Side-chain edits in a minibinder against a HicB family protein

The binder covered two adjoining surfaces of its target, a bacterial HicB family protein. One was a set of strands and loops where hydrophobic side chains lay beside a cluster of aspartates, and the other was a helix face of mixed polar and nonpolar character.

Target sequence: MKMKTNDAFDGFTIELFKDTDGDWLARFEELPNVSAFGNSPEKALQELQQAWTLMKESYISHNQSIPLAPSRKEYSGQFNVRVDKRVHRALVLEALRAKISLNALVSQKLTLSVNNEKSSYSS

The 92-residue minibinder met these surfaces mainly through its second and third helices and the following loop.

Starting sequence: SDKKITKELREELEELEKDMNKVMAEYRKTGVMPRPDVLSAAGMFLSLLVLNKHPEATRKIKVLFRKARKPDADLLEIHKEILKFVKEVLKL

Backbone model:
Amino acid sequence: MKMKTNDAFDGFTIELFKDTDGDWLARFEELPNVSAFGNSPEKALQELQQAWTLMKESYISHNQSIPLAPSRKEYSGQFNVRVDKRVHRALVLEALRAKISLNALVSQKLTLSVNNEKSSYSS
Amino acid sequence: SDKKITKELREELEELEKDMNKVMAEYRKTGVMPRPDVLSAAGMFLSLLVLNKHPEATRKIKVLFRKARKPDADLLEIHKEILKFVKEVLKL
């Protein structure tokens, strides 16, 4: 398992695409306004690093927090959602039948869904 | 010539246009057009055009991206040129 310590890209996922003219686009998947291009993958990555450095300077100059890569954020595990009223009712009734709290049922369903998530890159 | 844009690309370009207008509004308050803001706009536009296979527009934004990197760049004019170009692509 590869660690991202001393990563010049601060944990963001790097995507590389060859364009129709044979140049290479490099970008952050999670923050695609951080993009650059070059005539080789290596040059595109060099340009991306320089673009990210300049972008961090812009956040600082505007008194804004530098975005964290999603993999590096801390998460409390607590959040709010809005669902369709019929979904809400169905979950409450299922929790009652199972003799568990709504929170427990929802937590179990979310855990199962995340663990069963198939790769989105298959096409 | 480049093909018509999809609904999805149109929505992303409209969001880019909105963000660029916010940068222009900040410029009017401060008198400063920061190079990173111009490069961010160009970078987002470049990404959208490459991924949606608009090669003629891609060539044009690359020129503006390179101009914005130059130390003596007129960043206000480059930002305006990019914004005008976003609006032109929105008409495809």

All structures and outcomes came from computational prediction, and no binding was measured. Each candidate carried one edit to the parent sequence, the best design up to that point, and an edit was carried forward only where stated.

1. Binder glycine 43, in helix 2, was changed to glutamine. The glycine backbone had hydrogen-bonded to target Ser35. Predicted affinity fell sharply. The binder could no longer be placed reliably on the target, which suggested that the helix lay too close to the strand to admit a long side chain.

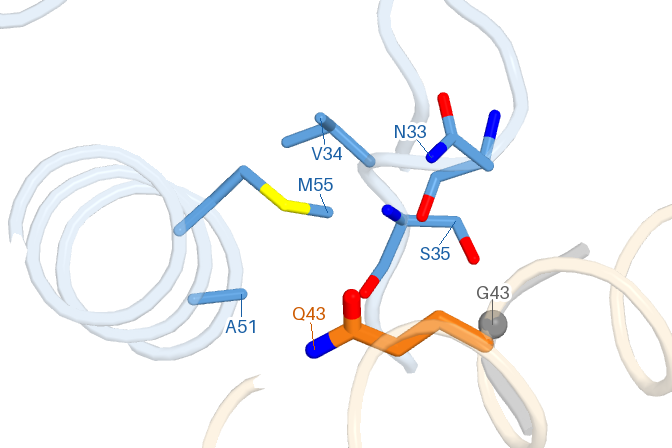
Glycine 43 to glutamine, with the old residue in gray, the new in orange, and target Asn33, Val34, Ser35, Ala51 and Met55 in blue. Dashes in these pictures mark polar contacts in a single prediction; some don't hold up in repeat predictions, and the text doesn't count them.

2. In binder helix 3, arginine 59 to glutamate reversed the charge of a residue that had formed a salt bridge with target Asp21. The result was a predicted loss. Glu59 still touched Asp21, but it brought negative charge close to target Asp19, Asp21 and Asp23, probably turning attraction into repulsion.

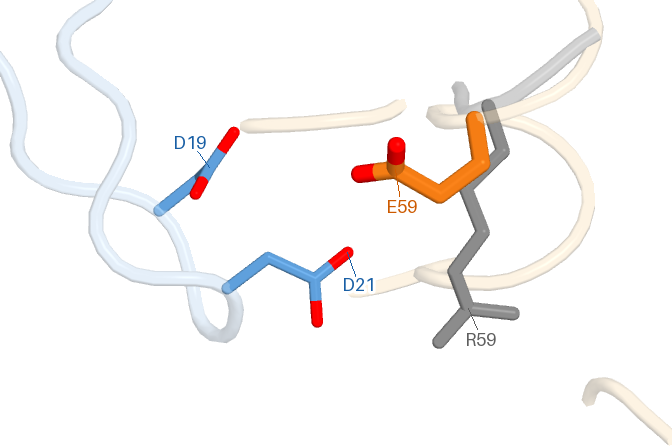
Arginine 59 to glutamate, beside target Asp19 and Asp21.

3. Binder proline 55, which had only grazed target Thr20, was changed to arginine. Predicted affinity stayed about level. Arg55 lay against target Thr20 and Asp21 and formed a salt bridge with the latter, a benefit perhaps offset by the cost of ordering a flexible side chain.

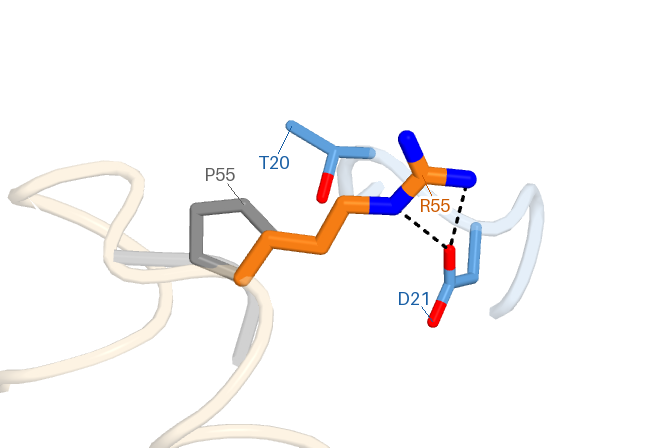
Proline 55 to arginine, with target Thr20 and Asp21.

4. This candidate changed binder serine 47 to methionine, at a position that had hydrogen-bonded to target Arg27. A large predicted loss followed. No dependable model of the complex emerged, but methionine lacked the serine hydroxyl and may also have been too bulky for the site.

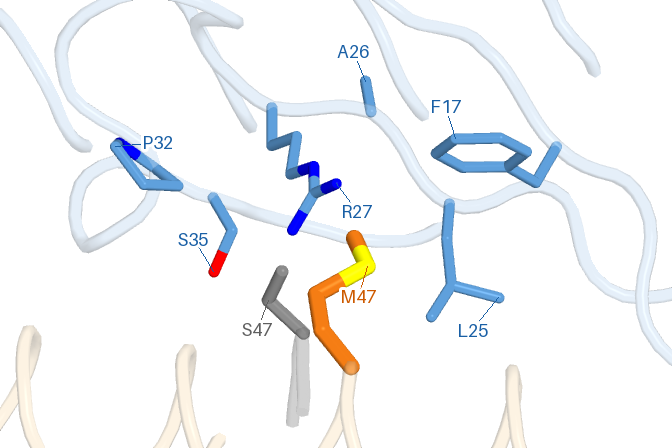
Serine 47 to methionine, among target Phe17, Leu25, Arg27, Pro32 and Ser35.

5. Binder valine 50, which had rested on target Asp19 and Leu25, was changed to tyrosine. Predicted affinity fell. Tyr50 kept both contacts, reached target Phe17 and Lys18, and hydrogen-bonded to the Lys18 backbone. These additions did not explain the loss, although fitting the ring may have introduced strain.

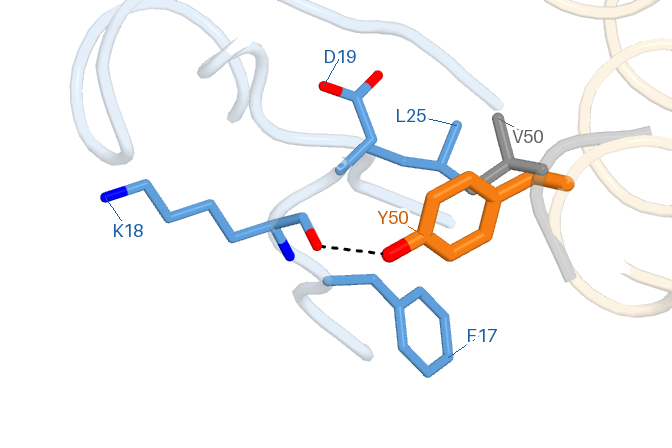
Valine 50 to tyrosine, with target Phe17, Lys18, Asp19 and Leu25.

6. Valine 50 to methionine replaced the same binder contact with target Asp19 and Leu25, this time with a flexible chain. The candidate showed a predicted loss. Met50 touched the same partners, while binder Pro36 picked up target Met55. Taken with the tyrosine result, this suggested that compact valine fitted better than larger residues.

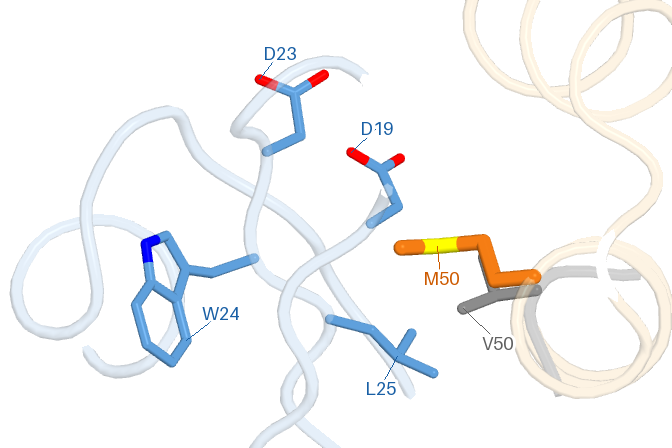
Valine 50 to methionine, near target Asp19, Asp23, Trp24 and Leu25.

7. Glycine 43 to valine put a short, branched side chain where the binder backbone had bonded to target Ser35. The predicted loss was large. As with glutamine, the binding arrangement became uncertain, probably because branching so near the backbone prevented a close approach.

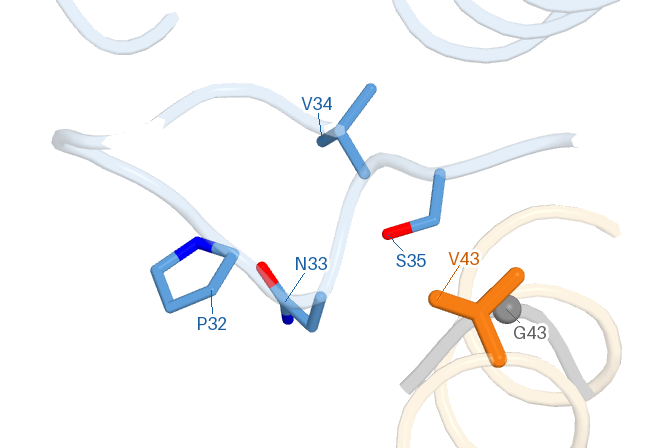
Glycine 43 to valine, beside target Pro32, Asn33, Val34 and Ser35.

8. In the loop after binder helix 3, arginine 69 was changed to methionine. Arginine had made a salt bridge with target Glu47 and a hydrogen bond to target Gln50. Predicted affinity rose, and this candidate became the parent sequence. Met69 lay against target Gln50, Ala51 and Leu54, while binder Pro36 and Leu46 gained contacts with target Met55 and Ala36, respectively. A close, uncharged fit to the helix was apparently worth more than the salt bridge.

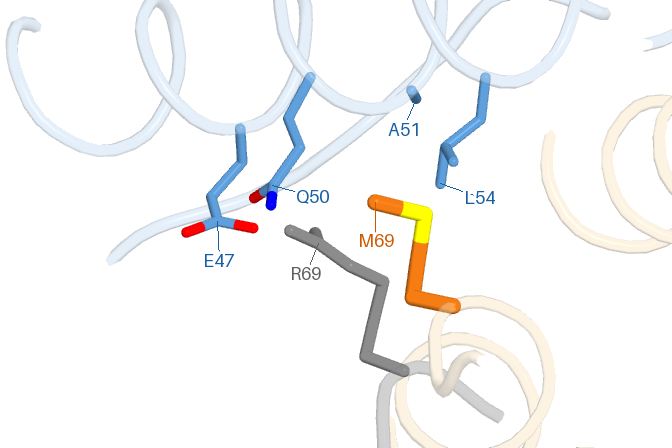
Arginine 69 to methionine, with target Glu47, Gln50, Ala51 and Leu54.

9. Binder lysine 62 was changed to arginine. Lysine had paired with target Asp19 and Asp23 and leaned on target Phe37. Predicted affinity dropped. Arg62 retained those partners and added a salt bridge to target Asp21, so the contacts gave no clear cause. Its broader charged group may have fitted the cluster less comfortably.

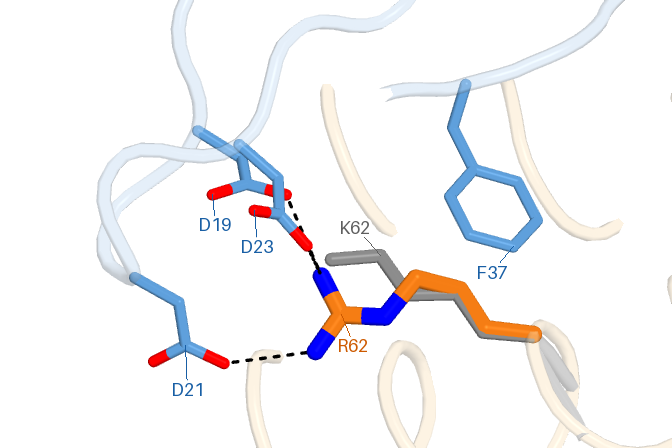
Lysine 62 to arginine, among target Asp19, Asp21, Asp23 and Phe37.

10. Leucine 39 to valine shortened a binder side chain that had touched target Met55. There was no appreciable change in predicted affinity. Val39 met target Leu54 instead, and binder Lys62 added packing against target Asp23. One hydrophobic contact seemed to substitute for another.

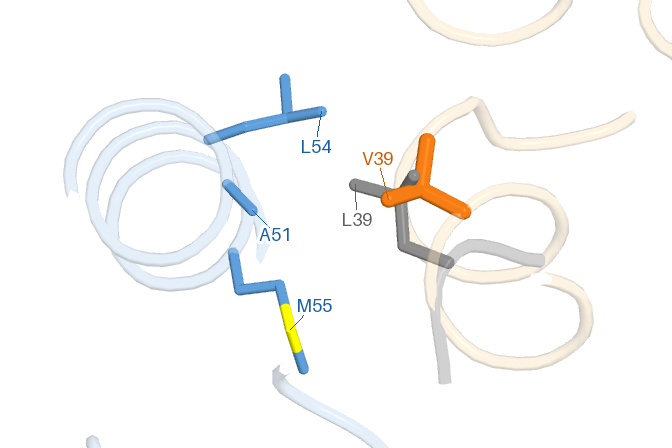
Leucine 39 to valine, near target Ala51, Leu54 and Met55.

11. Binder leucine 46, which had spanned target Leu25, Ala36 and Phe37, was changed to alanine. This edit brought a predicted loss. Ala46 reached only Phe37, and binder Phe65 and Arg66 both lost contact with that ring. Leucine probably filled the hydrophobic patch and helped to seat the neighboring binder helix.

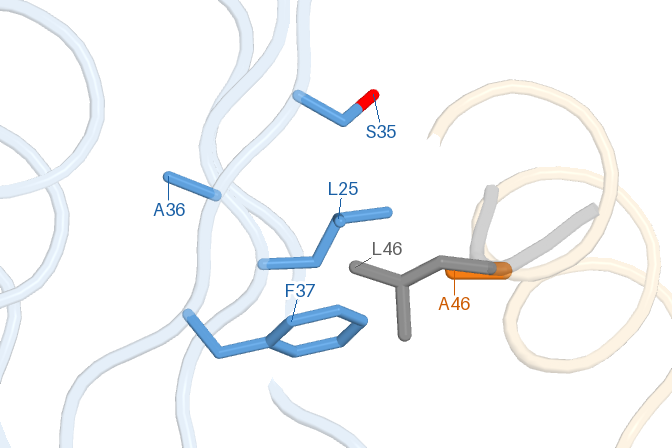
Leucine 46 to alanine, with target Leu25, Ser35, Ala36 and Phe37.

12. Valine 50 to aspartate introduced a charge where the binder had contacted target Asp19 and Leu25. Predicted affinity fell steeply. Asp50 found no stable partner, binder Leu46 lost target Ala36 and Phe37, and binder Ser47 switched its hydrogen bond from target Arg27 to the backbone of target Pro32. Repulsion from Asp19, together with lost nonpolar packing, probably displaced the helix.

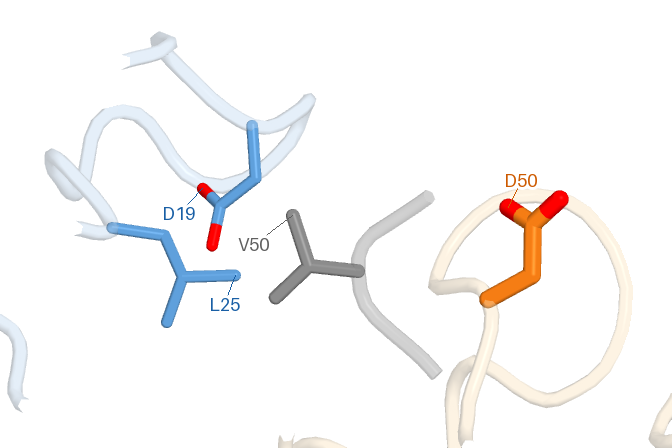
Valine 50 to aspartate, beside target Asp19 and Leu25.

13. Binder leucine 51, which had lain against target Phe17, was changed to alanine. The outcome was a large predicted loss. Ala51 made no lasting contact, and binder Leu46 lost target Ala36 while binder Val32 met target His62. The leucine appeared to anchor this end of helix 2.

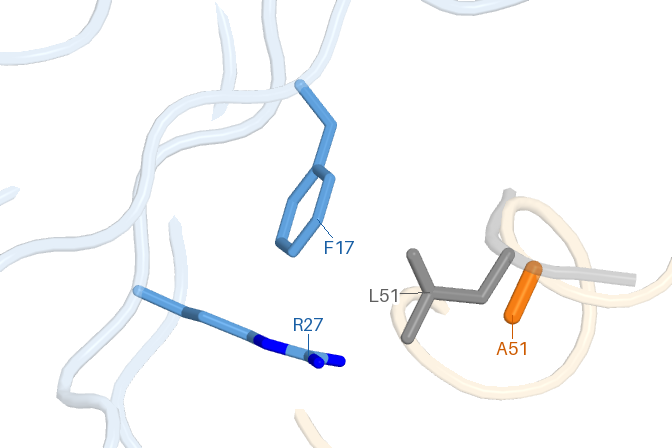
Leucine 51 to alanine, near target Phe17 and Arg27.

14. Glycine 43 to serine added a small polar side chain at the binder's backbone contact with target Ser35. Predicted affinity declined. Ser43 fitted against target Asn33, Val34 and Ser35 and hydrogen-bonded to the Asn33 and Ser35 backbones. Binder Lys53 gained target Thr20, but binder Leu46 lost target Ala36. Even serine seemed to crowd the site, though less than glutamine or valine.

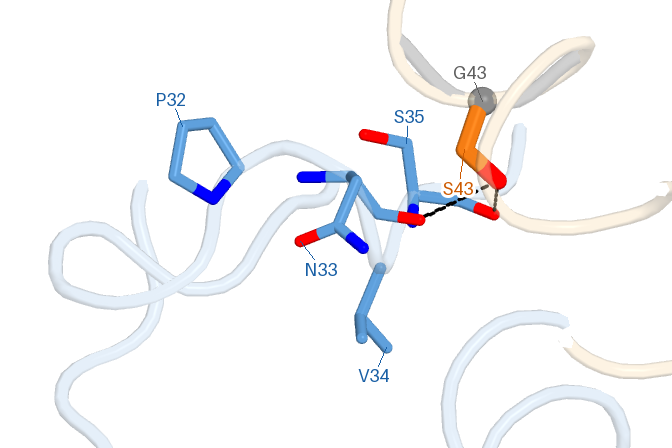
Glycine 43 to serine, with target Pro32, Asn33, Val34 and Ser35.

15. Binder arginine 66, a packing partner of target Phe37, was changed to tyrosine. A predicted loss resulted. Tyr66 had no persistent contact with the target, perhaps because its rigid ring could not follow the path of the flexible arginine.

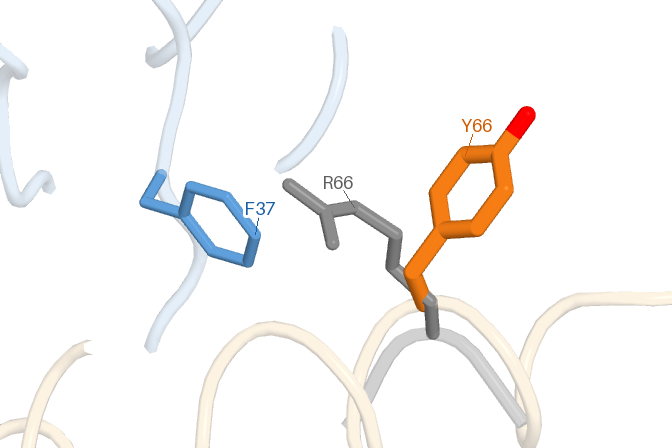
Arginine 66 to tyrosine, shown with target Phe37.

16. Leucine 76 to alanine altered a residue in binder helix 4 that had no regular contact with the target. Predicted affinity was essentially unchanged. Ala76 also stayed clear of the interface, which probably explained the tolerance.

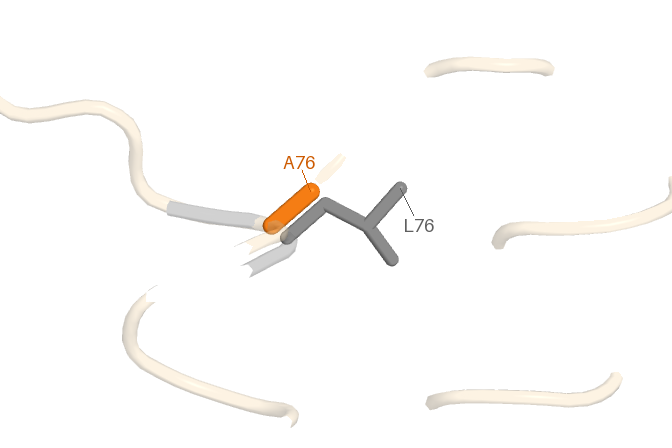
Leucine 76 to alanine, with no target residue near enough to be drawn.

17. Binder methionine 69, which had rested on target Gln50, Ala51 and Leu54, was changed to asparagine. The edit gave a predicted gain and entered the parent sequence. Asn69 kept the Gln50 and Ala51 packing and hydrogen-bonded to the target's Glu47 side chain and Glu47 and Ala51 backbones, while its own backbone bonded to Gln50. Binder Pro71 took up the Leu54 contact, and binder Leu51 and Lys62 added packing on target Leu25 and Asp23, respectively. Asparagine probably combined methionine's close, uncharged fit with well-placed hydrogen bonds.

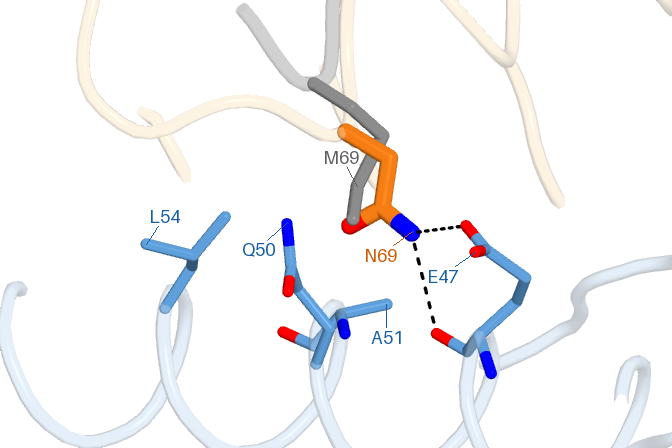
Methionine 69 to asparagine, with target Glu47, Gln50, Ala51 and Leu54.

18. Binder proline 36, which had touched target Met55, Ser58 and Tyr59, was changed to histidine. Predicted affinity held about steady. His36 kept those partners, reached target His62 and hydrogen-bonded to target Ser58 and Gln64. Losses elsewhere may have canceled the benefit, since binder Leu51 left target Leu25 and binder Asn69 lost its bond to the target Glu47 backbone.

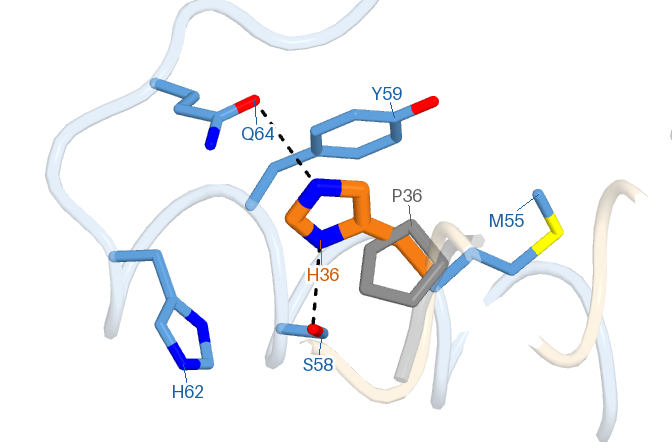
Proline 36 to histidine, among target Met55, Ser58, Tyr59, His62 and Gln64.

The best design was candidate 17, which differed from the start only by arginine 69 to asparagine, reached by way of methionine. Its predicted gain over the start was large, and its interface was modeled with confidence.

Final sequence: SDKKITKELREELEELEKDMNKVMAEYRKTGVMPRPDVLSAAGMFLSLLVLNKHPEATRKIKVLFRKANKPDADLLEIHKEILKFVKEVLKL

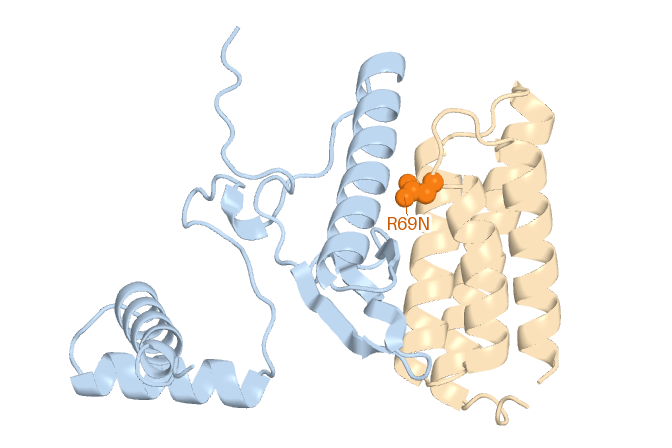
The final complex, with the target in pale blue, the binder in pale orange and the altered binder side chain, Asn69, as orange spheres.

Against the target's strands, the predictions favored a binder helix with glycine at 43, small polar serine at 47, compact valine at 50, and leucines at 46 and 51 to cover target Phe17, Leu25 and Phe37. They favored positive charge opposite the target's aspartates, supplied by binder Arg59 and Lys62, along with binder Arg66 against target Phe37. Against the target's helix, they preferred an uncharged residue at binder position 69, especially hydrogen-bonding asparagine, and tolerated the alternatives tried at 36 and 39.

The edits to avoid, on these predictions, were added bulk at binder positions 43, 47, 50 or 62, shortening of either interface leucine at 46 or 51, tyrosine at 66, and negative charge near the target's aspartate cluster.